The target is the bacterial UPF0102 protein JGI1_02250.

Target sequence: MKKDKGKIGEDIAVKFLSRKGYKILKRNYRYGHGEIDIIAMDKDVLIFVEVRMKLSDKFGSPEDSITIKKREQLKKIANAFIQMNDVNFSECRFDVIGITFKDGKFTINHIENAFQ

Starting nanobody, numbered sequentially along the chain: QVQLQESGGGLVQPGGSLRLSCAASGFTFSDEIMYWVRQAPEKGLEWVSTIFQNGSPKYYKDSVKGRFTVSRDNAKNTLYLQMNSLKPEDAAQYYCARIGFEDGTETGYFYRGQGTQVTVSS

The two are predicted to dock like this:
Amino acid sequence: MKKDKGKIGEDIAVKFLSRKGYKILKRNYRYGHGEIDIIAMDKDVLIFVEVRMKLSDKFGSPEDSITIKKREQLKKIANAFIQMNDVNFSECRFDVIGITFKDGKFTINHIENAFQ
Amino acid sequence: QVQLQESGGGLVQPGGSLRLSCAASGFTFSDEIMYWVRQAPEKGLEWVSTIFQNGSPKYYKDSVKGRFTVSRDNAKNTLYLQMNSLKPEDAAQYYCARIGFEDGTETGYFYRGQGTQVTVSS
């Protein structure tokens, strides 16, 4: 389960994606024991988004690599979404949105095609 | 120029009630999702409640559901938190907040005011 701060991070990510012109299709899509944070569409590209947020002044980045196990889980959930929701798309991808907070300021790093 | 000013805090006994207010200026209040967050001494910020632009949907941290009610008056640029059945664990500095992006950037701010103190003691 994500902490309450993860809810705020998802709101930031949704607003960012909407400002880029993406259409938000679903938030917190659950399948089995996992979930995808945001599912969006940019024109005809279906995008599954993992949101990471860090409130640290230390080394490291919230967009650090997603484990192979997590990648396989996310792919399974994404496939379930496609099968159950009759969505039309020409391609799909997995993105990561990393959010870093410092002194009341946040910075977004949007990594397109973060994994396959 | 974004300004948020919280008020309405105070000292109450367990089981008591308080109504917090947040006066907003420097942005189009009705366009923004608004948040209540709180911070106890030596603790991190804790999300309390979310309210969407036209007053719905509303979301609450599990521990305050049924006791707290968030609301907004967009004509007065004011956000409210009605807190009932207050418990010692609710004691904290309470802040209203919004998220804003700088134009043309991937950078933004978590705007909050100075906060208002809620103290619960017998």

All structures and binding effects described here are computed predictions, not measurements.

Round 1 tests Y35F in CDR1, and predicted binding is weaker. Y35 rests against target I8 and hydrogen-bonds to target D11. The variant cannot be placed reliably, so its contacts are unknown, but loss of the hydroxyl that engages D11 is a plausible cause. The starting design remains the reference.

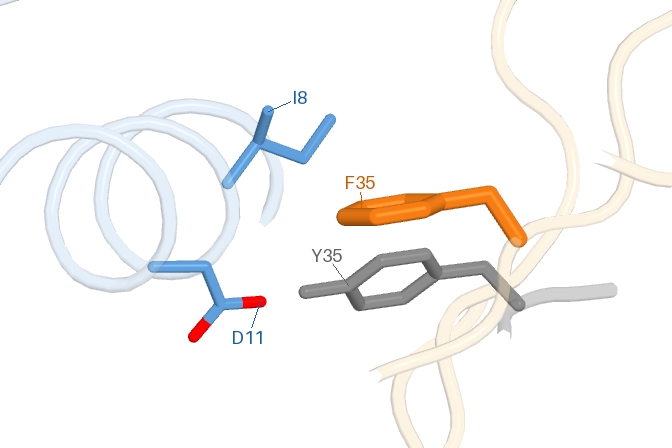
Y35F near target I8 and D11, with the old side chain gray, the new one orange and target residues blue. These views use one predicted model apiece and draw its polar contacts as dashes; the text counts only contacts that most of the models share.

In round 2, F52Y in CDR2 makes predicted binding much stronger. F52 has no consistent partner, whereas Y52 hydrogen-bonds to target D11 and R27, suggesting that the added hydroxyl suits this charged patch. Binder I33 also gains contact with D11, although some contacts lapse, including the salt bridge from binder K61 to target D4. This variant becomes the reference.

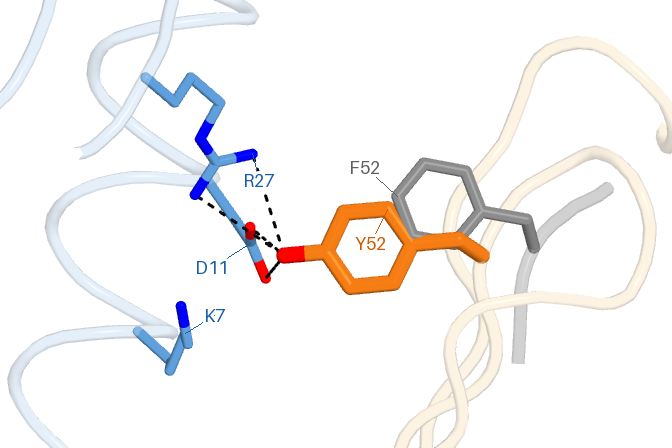
F52Y with target K7, D11 and R27.

Round 3 introduces F110L in CDR3 and gives stronger predicted binding. In the reference, F110 touches target I8 and I12. L110 meets target I8, F101 and G104 and forms a backbone hydrogen bond with G104. The smaller hydrophobic side chain may let the main chains approach more closely. F110L is kept.

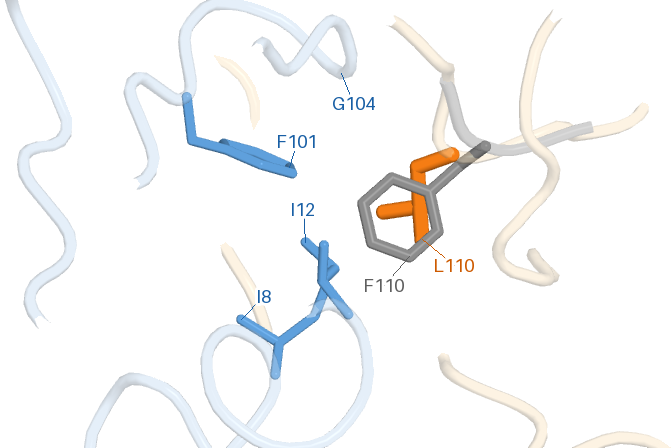
F110L with target I8, I12, F101 and G104.

With G100V+E106A in CDR3, round 4 strengthens predicted binding. Binder position 100 only grazes target F106, before and after. A106 gives up the glutamate's contact with target F16 but retains its packing and backbone hydrogen bond with target I108. Nearby, binder F101 gains contact with target I12. This comparison cannot credit either mutation alone, and both enter the reference.

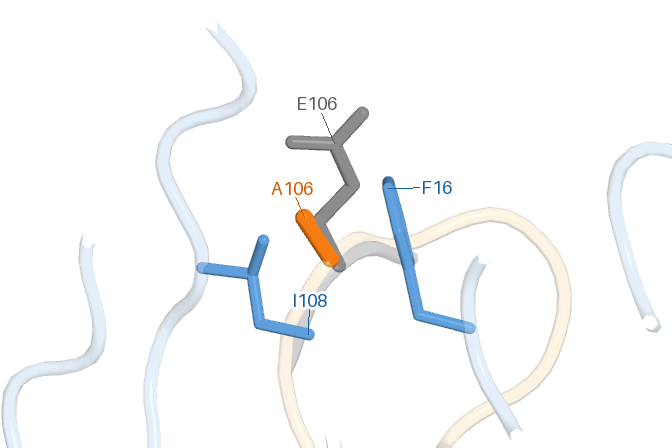
E106A with target F16 and I108.

Round 5 makes G108L in CDR3, and predicted binding is much weaker. Leucine preserves the glycine's backbone hydrogen bond with target F106 and adds packing against target I12, K15, F106 and I108. However, binder E32 loses its salt bridge to K15, and binder I33 leaves target D11. The extra bulk may displace neighboring interactions worth more than those it adds.

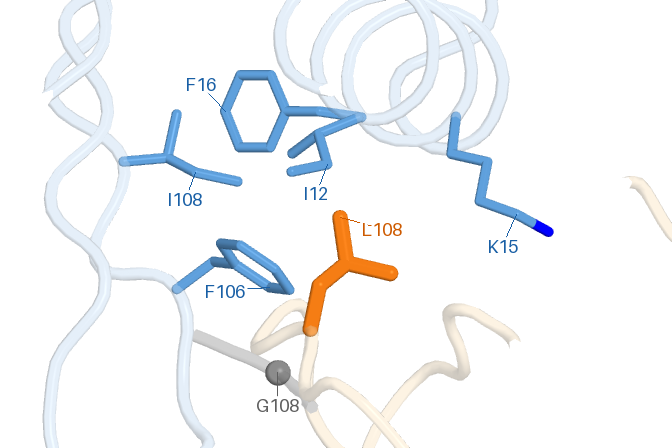
G108L with target I12, K15, F16, F106 and I108.

L110I, in round 6, weakens predicted binding. Isoleucine still reaches target F101 but loses the leucine's contact with target I8 and its backbone hydrogen bond with target G104. Since the two side chains are isomers, shape is the likely issue: branching next to the backbone may fit poorly here.

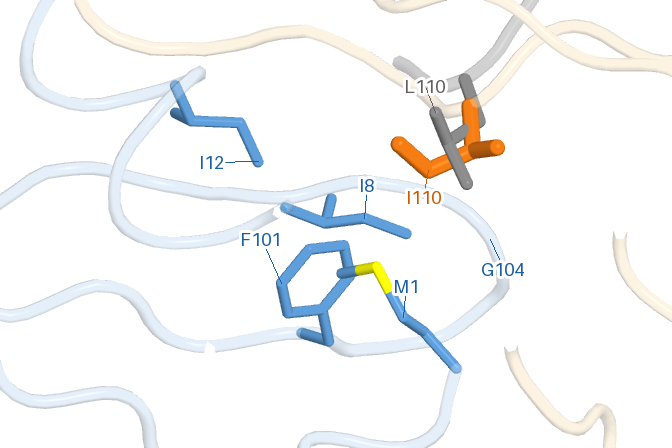
L110I with target M1, I8, I12, F101 and G104.

Round 7 tries L110K, for which predicted binding is much weaker. No dependable bound arrangement emerges, so the explanation is tentative. A charged lysine would probably be a poor substitute for leucine against the nonpolar side chains of target I8 and F101.

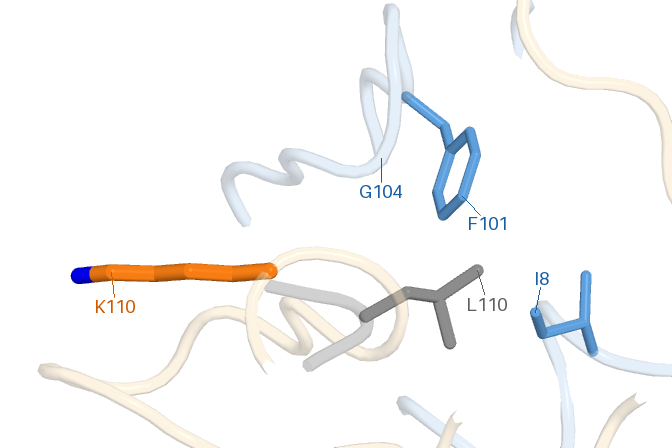
L110K laid onto the earlier design's pose, with target I8, F101 and G104.

Round 8 combines F101Q+Y109L in CDR3 and yields much weaker predicted binding. Binder F101 lies against target I12, K15, F16, R19, F106 and I108. Glutamine packs only against K15 and F106, with a backbone hydrogen bond to R19. L109 keeps the tyrosine's contact with target K105 and adds target G104. Lost aromatic packing is a likely contributor, though the mutations are not separated here.

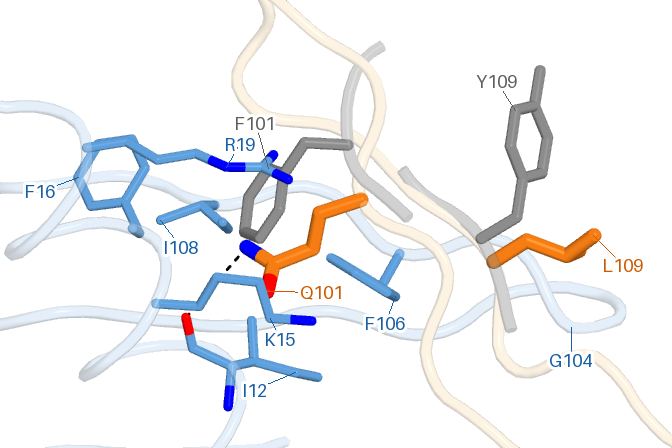
F101Q+Y109L with target I12, K15, F16, R19, G104, F106 and I108.

For T107M+G108L in round 9, predicted binding is much weaker. Binder residue 107 switches from target T107 to target K105, and L108 makes the same contacts as in round 5. Binder I99 loses its contact with target D11 and its backbone hydrogen bond to target K15. G108L alone is already costly, so the methionine's own effect is unclear.

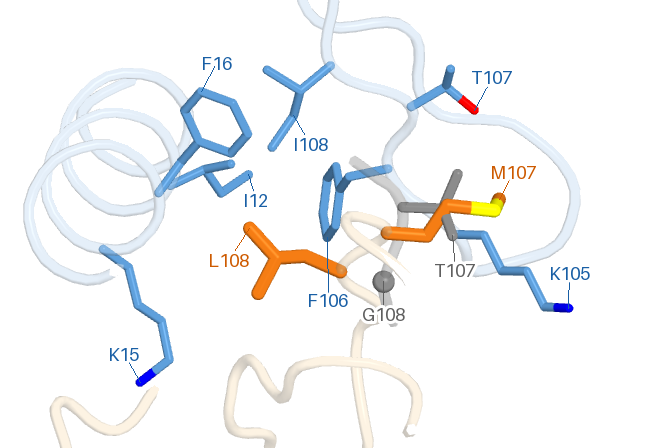
T107M+G108L with target I12, K15, F16, K105, F106, T107 and I108.

Round 10, Y59Q in CDR2, leaves predicted binding about the same. Tyrosine leans on target K7, while glutamine hydrogen-bonds to that residue's backbone. Binder Y52 meanwhile loses its bond to target R27 and gains packing with target D11. These exchanges may roughly cancel, and the reference keeps Y59.

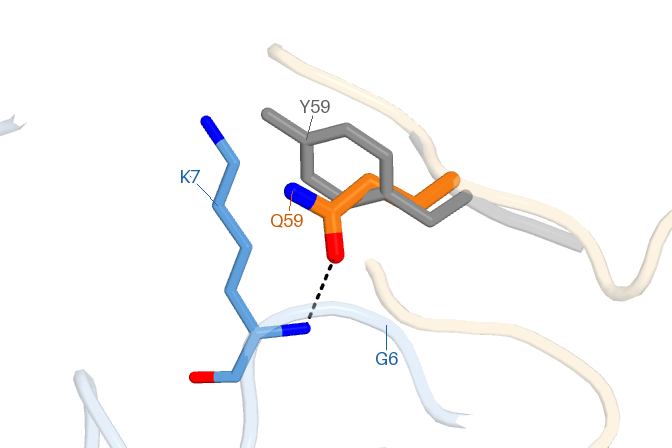
Y59Q with target G6 and K7.

Round 11 applies the reversion A106E, and predicted binding is essentially unchanged. Glutamate packs against target F16 instead of target I108, while the backbone bond with I108 persists. This points to G100V as the likelier source of the gain in round 4, although the valine's marginal contact does not explain why. A106 stays in the reference.

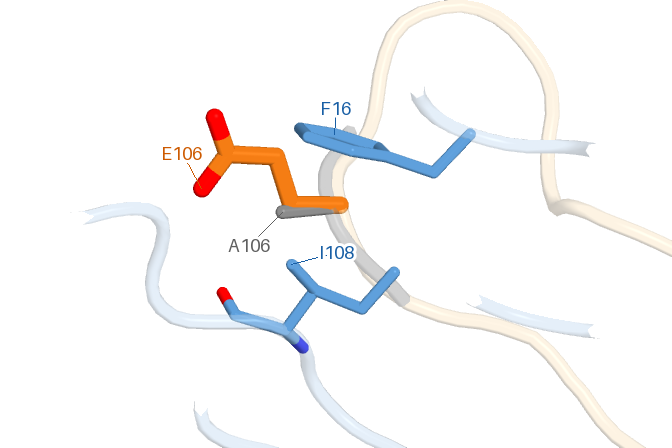
A106E with target F16 and I108.

In round 12, I99M+Y109L in CDR3 makes predicted binding much weaker. I99 contacts target D11, I12, K15 and F106, with a backbone hydrogen bond to K15, whereas methionine retains only D11 and I12. Residue 109 touches target K105 either way. The losses at position 99 suggest a cause, but a contribution from Y109L cannot be excluded.

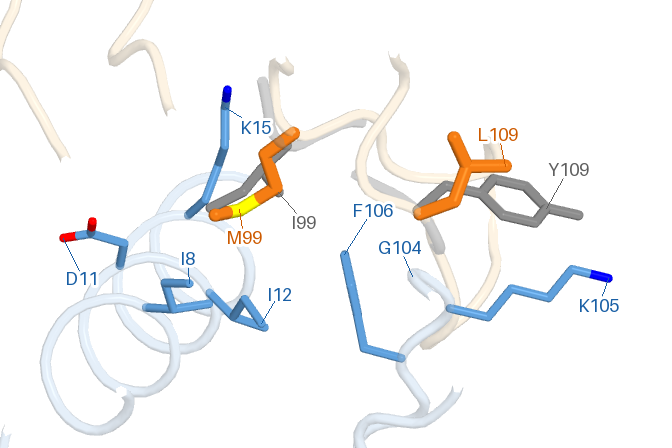
I99M+Y109L with target I8, D11, I12, K15, G104, K105 and F106.

Round 13 tests Y109G, with little change in predicted binding. Removing the ring eliminates packing against target K105 and leaves only glancing contact with target G104, K105 and F106. The tyrosine therefore appears to contribute little despite lying at the interface. The reference is unchanged.

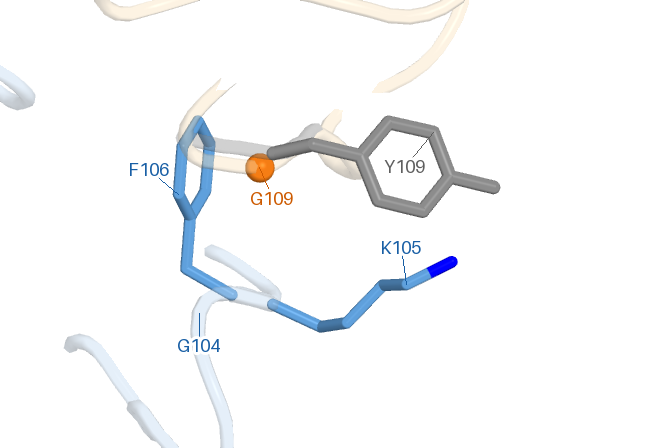
Y109G with target G104, K105 and F106.

T50Y in CDR2 follows in round 14, and predicted binding is much weaker. Threonine just brushes target G6 and D11. Tyrosine reaches target K7, but binder W47 loses contact with target D4, as does binder I99 with D11. The large ring may act as a wedge where space is limited.

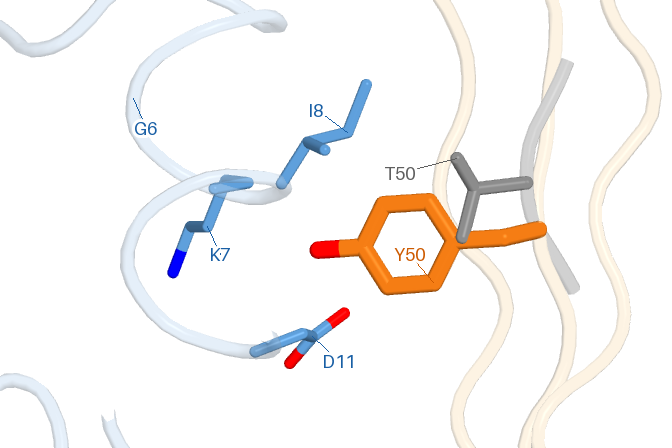
T50Y with target G6, K7, I8 and D11.

Round 15 introduces F101S, giving much weaker predicted binding. Serine only skims target K15, R19 and F106, leaving the phenylalanine's broad packing across helix and strand unreplaced. A new salt bridge from binder D103 to R19 does not compensate. This single mutation supports a major role for the ring at binder position 101.

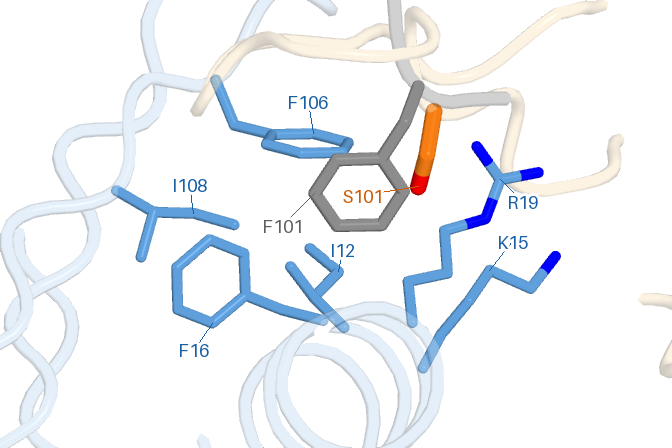
F101S with target I12, K15, F16, R19, F106 and I108.

With R98E in CDR3, round 16 leaves predicted binding roughly level. R98 sits near target K15, another positive charge, while glutamate finds no lasting partner. Removing the apparent repulsion brings no clear benefit, perhaps because solvent already screens it. The reference retains R98.

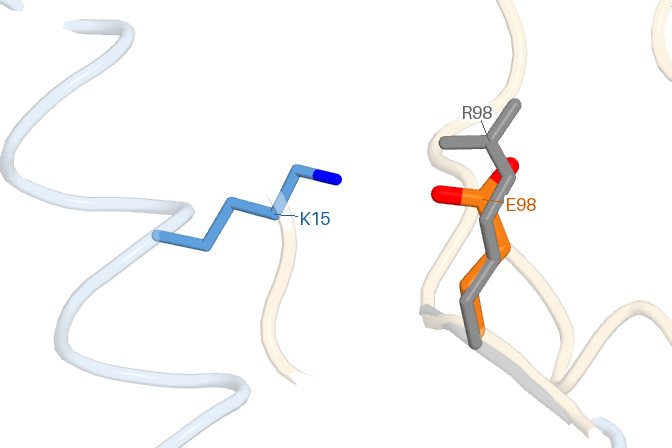
R98E with target K15.

Round 17 pairs F101M+L110Y, and predicted binding is much weaker. Methionine keeps the phenylalanine's partners except target I12. Y110 still touches target F101 but loses target I8 and the backbone bond with target G104, as isoleucine does in round 6. Either mutation, or both, could be responsible.

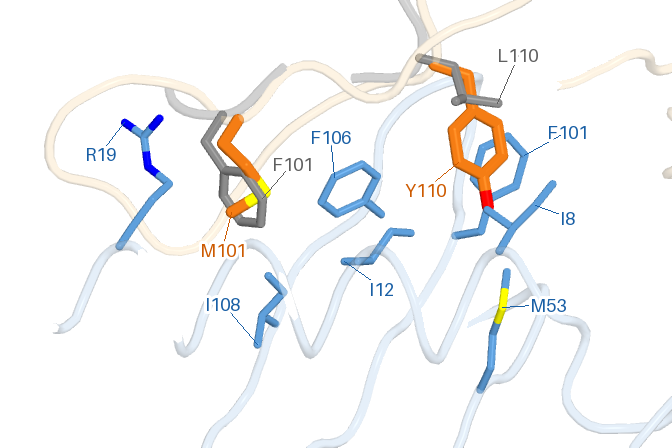
F101M+L110Y with target I8, I12, R19, M53, F101, F106 and I108.

The best design is the reference set in round 4, F52Y+G100V+E106A+F110L. Its predicted binding is much stronger than that of the starting nanobody, and its interface is modelled with confidence.

Final sequence: QVQLQESGGGLVQPGGSLRLSCAASGFTFSDEIMYWVRQAPEKGLEWVSTIYQNGSPKYYKDSVKGRFTVSRDNAKNTLYLQMNSLKPEDAAQYYCARIVFEDGTATGYLYRGQGTQVTVSS

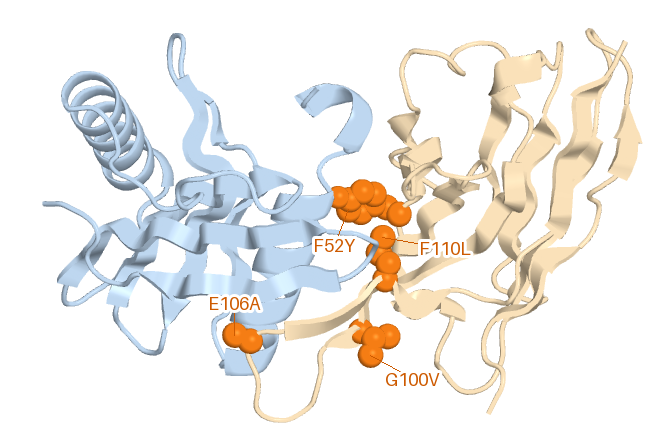
The final complex, with the target pale blue, the binder pale orange and side chains that differ from the start shown as orange spheres.

Overall, the predictions favor hydroxyl-bearing tyrosines at binder positions 35 and 52, both engaging target D11, alongside a closely fitted hydrophobic CDR3. That loop does best with phenylalanine at 101, spanning the target's helix and strand, and leucine at 110, against target I8 and F101. Isoleucine at 99 and valine at 100 also appear favorable, on less direct evidence. Binder positions 106, 108 and 110 pair through their backbones with target I108, F106 and G104, respectively. The single mutations tried at binder positions 59, 98, 106 and 109 are tolerated. The predictions disfavor added bulk at binder T50 and G108, a small polar residue at 101, and lysine or isoleucine at 110. They favor preserving the existing fit over adding contacts that disturb it.